User: The target is the psi subunit of bacterial DNA polymerase III: MNKYLHAMGIELWRSRQDSPSQVPFMLLVPDADERVLQHPLVLKVLALLGLEAGQCSVGNRPVAGQEVIWNMFPEPVEGAWLHSSQPAQLMSGSEGKRALWQQIWHRLEAK

The starting binder is this nanobody: QWQLVESGGGLVQAGGSLRLSCTASGFTLISVLVGWYRQTAGNEREWVAFIAMDGIYEYADSVKGRFTISRDNAKNTVYLQMNSLKPEDTAVYYCAAVDVIDGRRVDYWGQGTPVTVSS

In silico complex, binder last:
């Protein structure tokens, strides 16, 4: 937004990009498809973690100021709460879902 | 008013079997995540097993091959069948369930059922 306003002072609008509207959590998804936040499995898992989709963003790279809660890349990410494949692959079998549920249970225990 | 109640604990000889029950009233266990934990005096709780709403289950390594978790939807009950019991299985066993209602997480917890395995 605000490309027609940049002629007057780009730095002012850049500082607003760090405003409270930035969400605190992130899902790392290889194709960065935001529709993952509409997937029923994803919504269920977020709710089990005490989160809403509106508190999360989707991307393919970590962003400073956001905590990575769910890494869907093959490579591990330090500090991510959960690690799994993408929902489509999870729905095709049981082994990935079992590992995901185990991580969720252990995260709930730590409270 | 909900309740989650464990039963079936007791004293058993090593090598014996027990079946623990976790029965819910005031809510359904069919669509929730249910797990068993155990705790000995002075120690942290140890996870034993879970069964997810889609029927997928897993066990702690220490009980694999000896314990079986299952769900009976008609009785609103989750079972933990414990076979080949060992003295180190002695603990208070707790059932816990986690649901999502109206987009919010809701936790259910039982009071525990004691199990003693004598050598």

How does it sit on the target?

Reply: It lies against a largely helical surface. Binder L33, F50, A52, M53 and I56 gather around target W101 and W105, while CDR3 residues V98 and V100 cover target K44, A47, L48 and L108. Binder D54 and D107 form salt bridges with target K97 and K111, respectively. Numbering runs sequentially along each chain, without an antibody scheme. All structures and outcomes here are computed, with no experimental confirmation.

User: Call the best design so far the template. Binder F50, in CDR2, touches target W101, Q102 and W105. How would F50→L change the interaction?

Reply: It likely wouldn't change it: the predictions are about level, and the template stays. Leucine keeps both tryptophans, and binder W47 picks up target Q102. A smaller hydrophobic side chain seems adequate here.

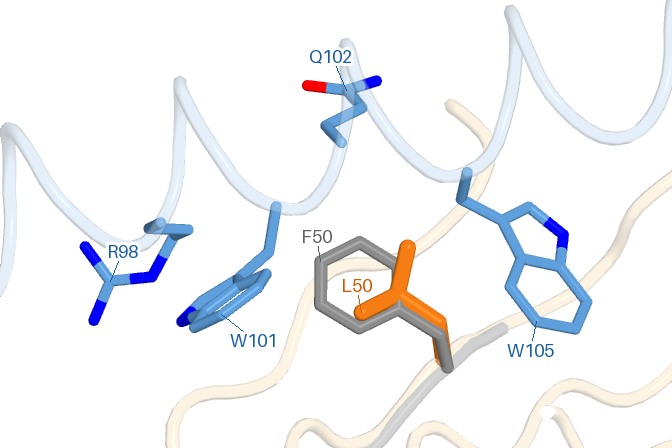
F50→L beside target R98, W101, Q102 and W105, with the old side chain gray, the new one orange and target residues blue. The close-ups each come from a single predicted structure, whose polar contacts are dashed; only those that persist from model to model count as bonds in the text.

User: Binder V98, in CDR3, rests against target L108. Does V98→Y confer improved recognition?

Reply: Yes, predicted recognition improves greatly, and this becomes the template. Tyrosine keeps L108 and also reaches target W105, while binder W47 gains target Q102. The ring probably spans a hydrophobic patch that valine is too short to cover.

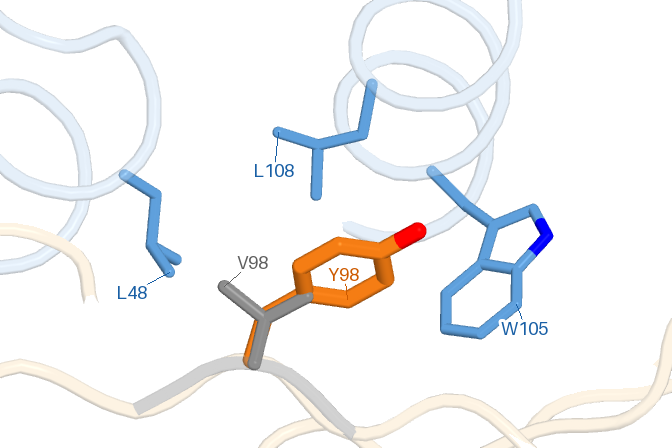
V98→Y with target L48, W105 and L108.

User: In CDR2, A52 and D54 both touch target W101. D54 also hydrogen-bonds to it and pairs with target K97. Would A52→W/D54→I likely compromise the binder's hold?

Reply: Yes, the predicted hold suffers badly, and the template stays. No reliable bound arrangement emerges, so there are no new contacts to read. Tryptophan may crowd W101, and isoleucine cannot make aspartate's polar bonds, but this round doesn't separate the two.

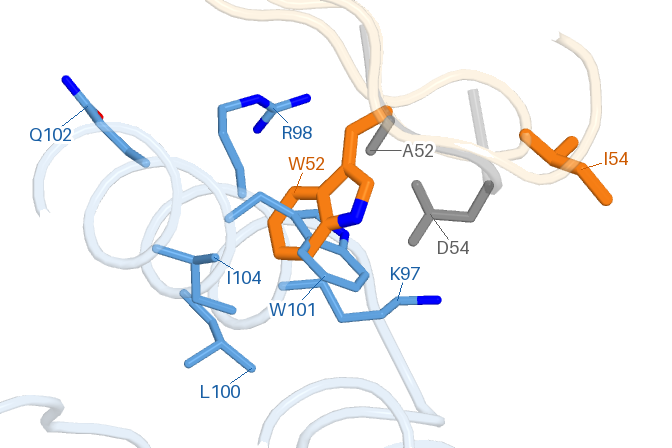
A52→W/D54→I laid onto the template's pose, with target K97, R98, W101 and Q102.

User: Binder E58 only grazes target R98 and Q102, and A96 in CDR3 grazes target W105. How would E58→N/A96→L change the interaction?

Reply: It is predicted to strengthen it, and both edits enter the template. N58 lies against R98 and hydrogen-bonds to Q102, while L96 still only skims W105. Binder L33 gains target W101, although binder Y37 loses target W105 and E109, and D54 loses its salt bridge. The amide's hydrogen bond is a plausible contributor, but neither edit can be credited alone.

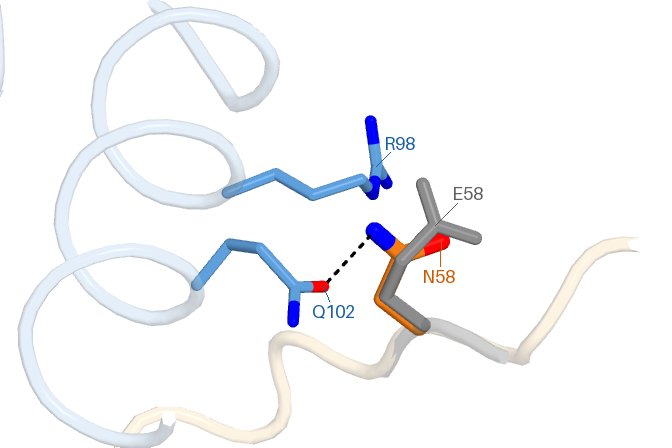
E58→N with target R98 and Q102.

User: Binder Y98 lies across target W105 and L108. Does Y98→V confer improved recognition in this new setting?

Reply: No, predicted recognition worsens sharply, so tyrosine stays. Valine merely brushes target L48 and L108, and binder V100 loses target K44. Binder Y37 gains hydrogen bonds to target W105 and E109, but these apparently cannot replace the ring's packing.

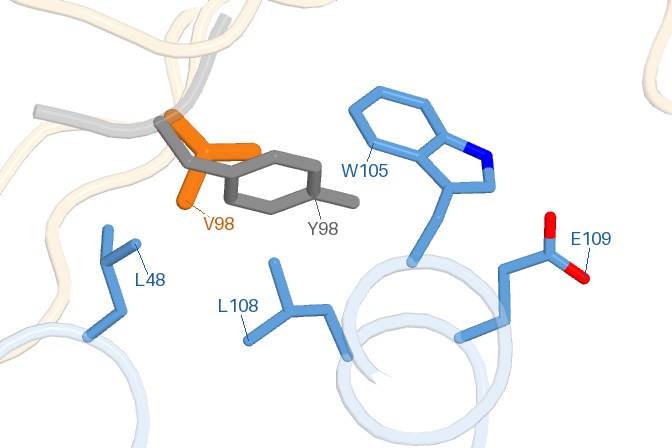
Y98→V with target L48, W105, L108 and E109.

User: Binder L96 has only a glancing contact with target W105. Would L96→P likely compromise the hold?

Reply: Unlikely; the modelled hold stays about the same, and the template keeps leucine. Proline settles against W105 and binder D54 regains its salt bridge, while binder L33, R45 and V100 lose contacts. The gains and losses may cancel.

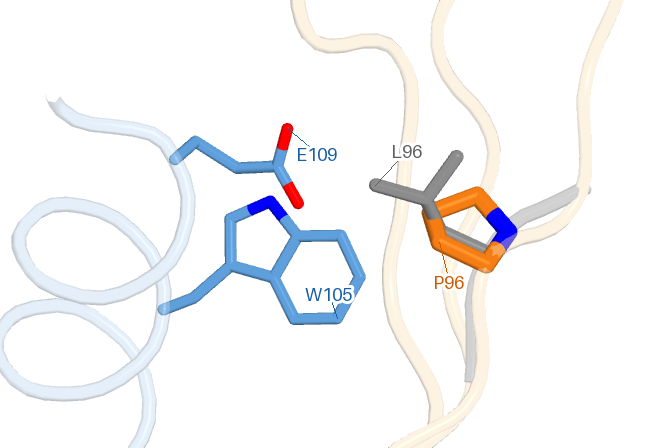
L96→P with target W105 and E109.

User: Binder D54 leans on target W101 and hydrogen-bonds to it. How would D54→N change the interaction?

Reply: It would weaken it greatly, by the prediction, so aspartate stays. Asparagine hardly reaches target K97 or W101, and binder M53 loses target K44. Since the size is nearly unchanged, the negative charge or hydrogen-bonding pattern probably matters, even though this template shows no salt bridge there.

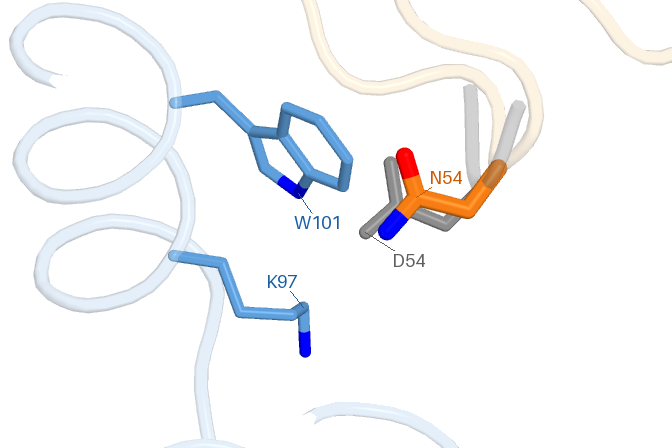
D54→N with target K97 and W101.

User: Binder I56, in CDR2, nestles among target S94, K97, R98 and W101, and G103 in CDR3 skims target A47. Does I56→Y/G103→K confer improved recognition?

Reply: No, computed recognition is far worse, and neither edit is kept. Y56 retains its other neighbours but loses target R98, and binder N58 stops packing there too. K103 still only skims A47. Tyrosine may fit isoleucine's niche poorly, or the added lysine may be unwelcome near a lysine-rich surface.

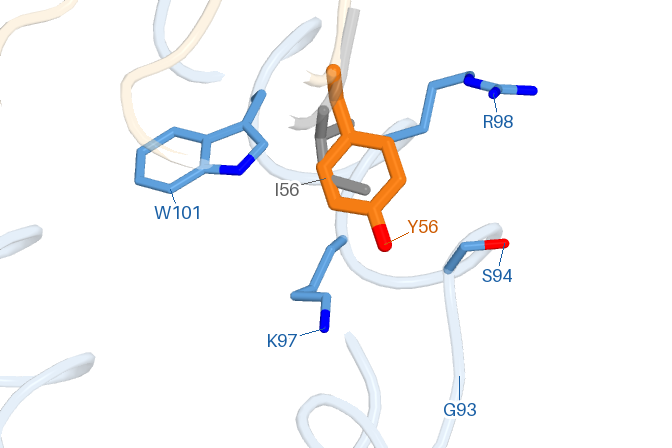
I56→Y with target G93, S94, K97, R98 and W101.

User: Binder L33, in CDR1, touches target W101 and W105, and Y98 covers target W105 and L108. Would L33→F/Y98→V likely compromise the hold?

Reply: Yes, a weaker hold is predicted, and the template stays. F33 keeps both tryptophans and adds target L48, while V98 makes only faint contacts. The setback is smaller than with Y98→V alone, suggesting that phenylalanine partly makes up for the missing ring.

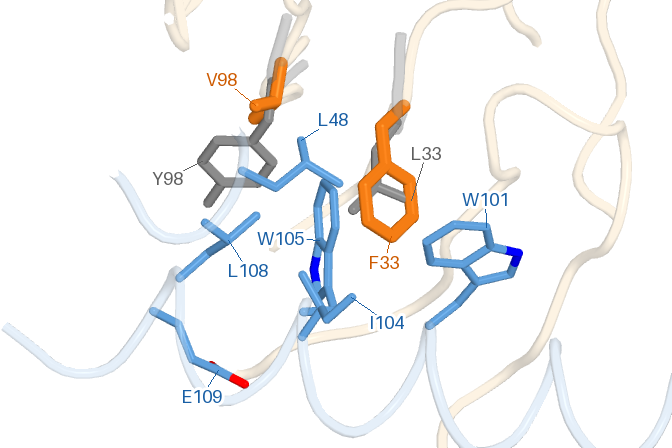
L33→F/Y98→V with target L48, W101, W105 and L108.

User: Binder V34, in CDR1, just brushes target W105, and D99 in CDR3 brushes target L48. How would V34→I/D99→L change the interaction?

Reply: It is expected to weaken it, so both are dropped. I34 remains marginal, and L99 has no consistent target contact. Binder V100 loses target K44, binder R105 loses target L48, and binder R45 loses its hydrogen bond to the backbone of target E109. CDR3 may have shifted, through either edit.

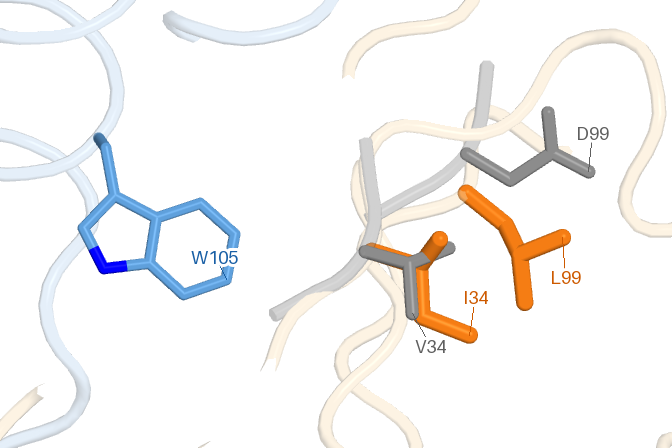
V34→I/D99→L with target W105.

User: Binder V32, in CDR1, has no lasting target contact, and G103 lightly meets target A47. Does V32→A/G103→L confer improved recognition?

Reply: Yes, predicted recognition improves, and both join the template. A32 stays clear of the target, and L103 only grazes A47. Elsewhere, binder D54 regains its salt bridge with target K97, and binder L33 loses target W101. The edited residues' contacts don't explain the gain.

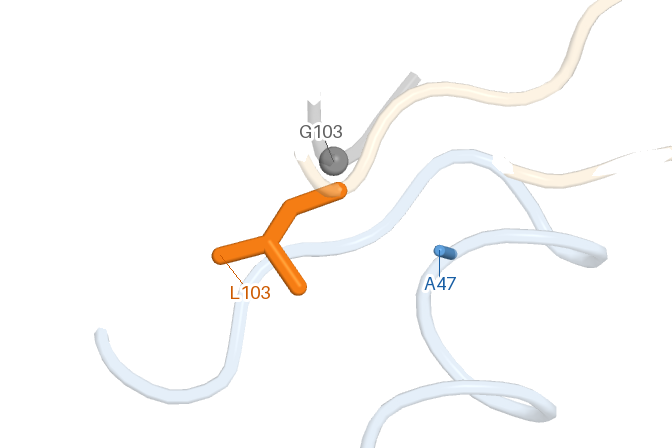
G103→L with target A47.

User: Binder I56 still sits among target S94, K97, R98 and W101, while R104 in CDR3 skims target A47. Would I56→R/R104→D likely compromise the hold?

Reply: Yes, severely in the prediction, so the template stays. The variant cannot be placed on the target with confidence. Arginine beside target K97 and R98 could be repelled, though the charge reversal at binder position 104 may also contribute.

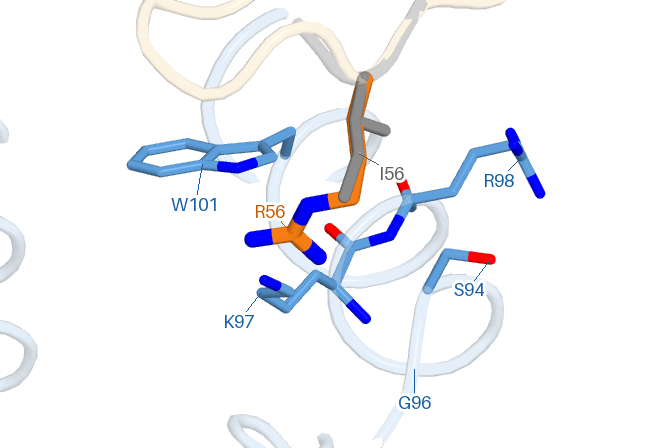
I56→R laid onto the template's pose, with target S94, G96, K97, R98 and W101.

User: Binder L96 now presses against target W105, and Y98 against target W105 and L108. How would L96→A/Y98→V change the interaction?

Reply: It would weaken the modelled interaction, and neither edit is kept. A96 scarcely reaches W105, and V98 meets target L48 and L108 but misses W105. Shortening both side chains probably leaves that tryptophan less well covered.

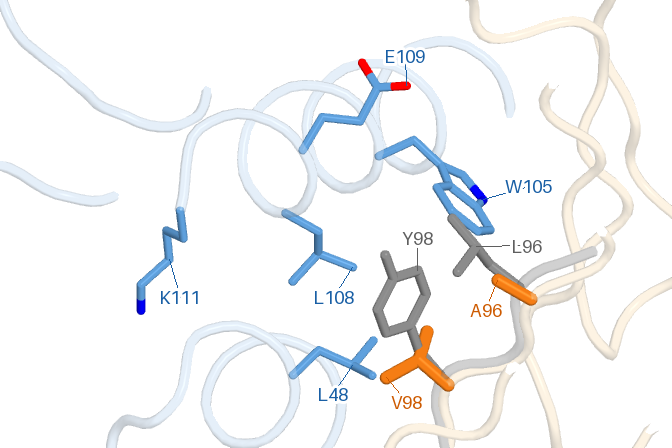
L96→A/Y98→V with target L48, W105, L108, E109 and K111.

User: With binder Y98 still on target W105 and L108, does Y98→K confer improved recognition?

Reply: No, predicted recognition falls steeply, and tyrosine stays. Lysine touches both residues and even adds a salt bridge with target E109, while binder M53 loses target K44. The contacts alone don't explain so large a drop. Perhaps a flexible, charged chain is a poor substitute for a broad, rigid ring.

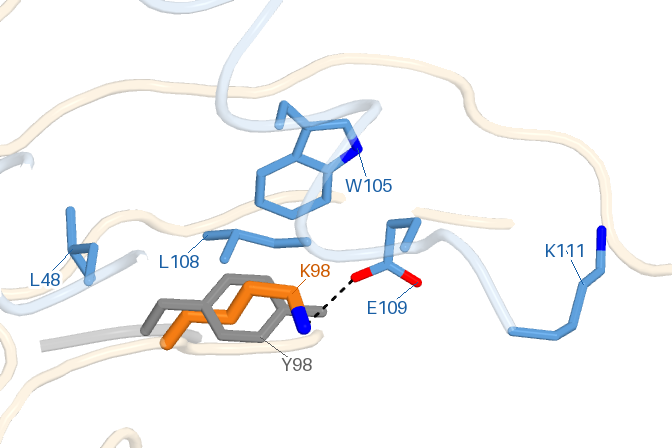
Y98→K with target L48, W105, L108, E109 and K111.

User: Binder F50 meets target W101, Q102 and W105, and Y98 meets target W105 and L108. Would F50→Q/Y98→G likely compromise the hold?

Reply: Yes, the computed hold is far weaker, and the template stays. No dependable complex is predicted. Removing both rings probably strips much of the hydrophobic cover from W105, though this round cannot show what glutamine would do alone.

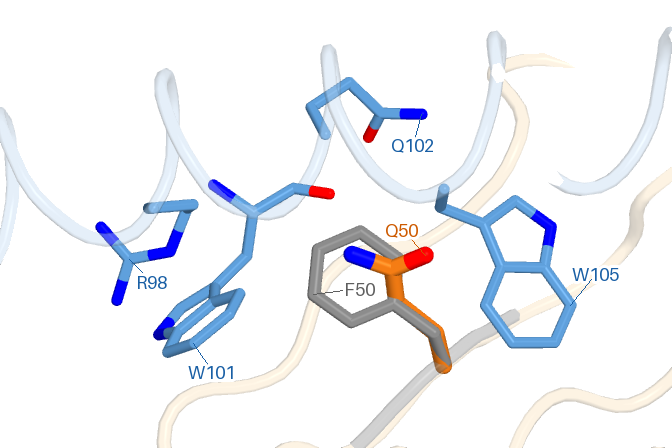
F50→Q laid onto the template's pose, with target R98, W101, Q102 and W105.

User: Binder A52 sits against target W101. How would A52→N change the interaction?

Reply: It is predicted to weaken it drastically, so alanine stays. The binder's placement becomes too uncertain to assign contacts. Together with the earlier tryptophan variant, this suggests that only a small side chain fits between CDR2 and target W101.

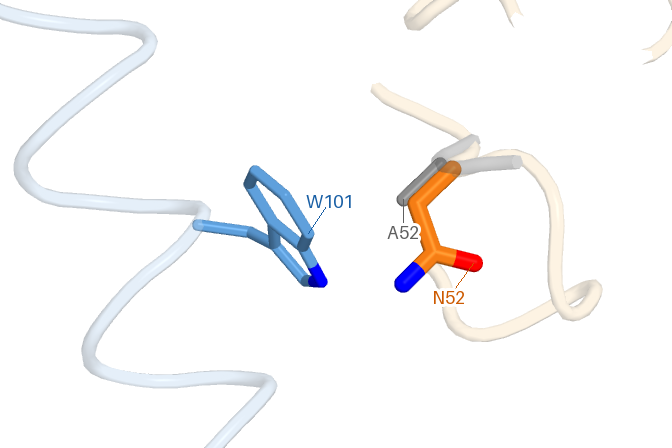
A52→N laid onto the template's pose, with target W101.

User: Binder S31, in CDR1, makes a backbone hydrogen bond to target K44, and L96 rests on target W105. Would S31→I/L96→Y likely compromise the hold?

Reply: Yes, the predicted hold loosens, and the template stays. I31 has no stable target contact, and Y96 meets target A110 instead of W105. Binder Y98 also loses W105, D54 loses its salt bridge, and V100 loses target K44. A bulky ring at 96 may displace Y98, but the edit at 31 could matter too.

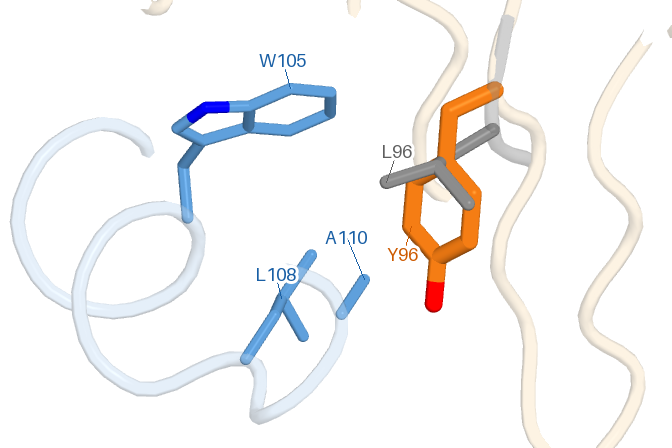
L96→Y with target W105, L108 and A110.

User: Which design ranks best overall?

Reply: The one carrying V32→A/E58→N/A96→L/V98→Y/G103→L. It ranks far above the start, with a confidently predicted interface.

Its sequence is: QWQLVESGGGLVQAGGSLRLSCTASGFTLISALVGWYRQTAGNEREWVAFIAMDGIYNYADSVKGRFTISRDNAKNTVYLQMNSLKPEDTAVYYCLAYDVIDLRRVDYWGQGTPVTVSS

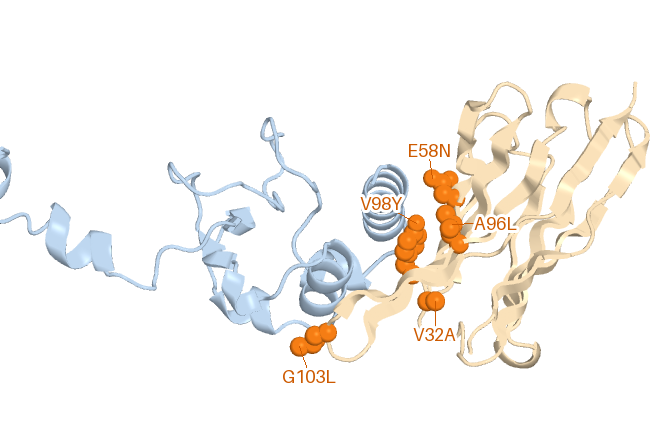
The whole final complex, with the target pale blue, the binder pale orange and side chains that differ from the start as orange spheres.

User: What does this target want from a binder?

Reply: The predictions favor close hydrophobic cover of target W101, W105 and L108. The clearest preference is for tyrosine at binder position 98, over valine or lysine. Nearby, they favor phenylalanine or leucine at 50 and a small alanine at 52, with leucine or proline acceptable at 96. Binder L33, W47, I56 and V100 extend the packing.

Among polar contacts, they favor aspartate at binder position 54, facing target K97 and W101. The best design also pairs binder N58 with target Q102, binder D99 with target K44, and binder R45 with target E109. Its A32, N58, L96 and L103 arrive in paired edits, so their individual value is uncertain.

The predictions argue against removing the ring at binder position 98, enlarging 52 or neutralizing 54. Less certainly, since these come with other edits, they disfavor tyrosine or arginine at 56, tyrosine at 96 and leucine at 99.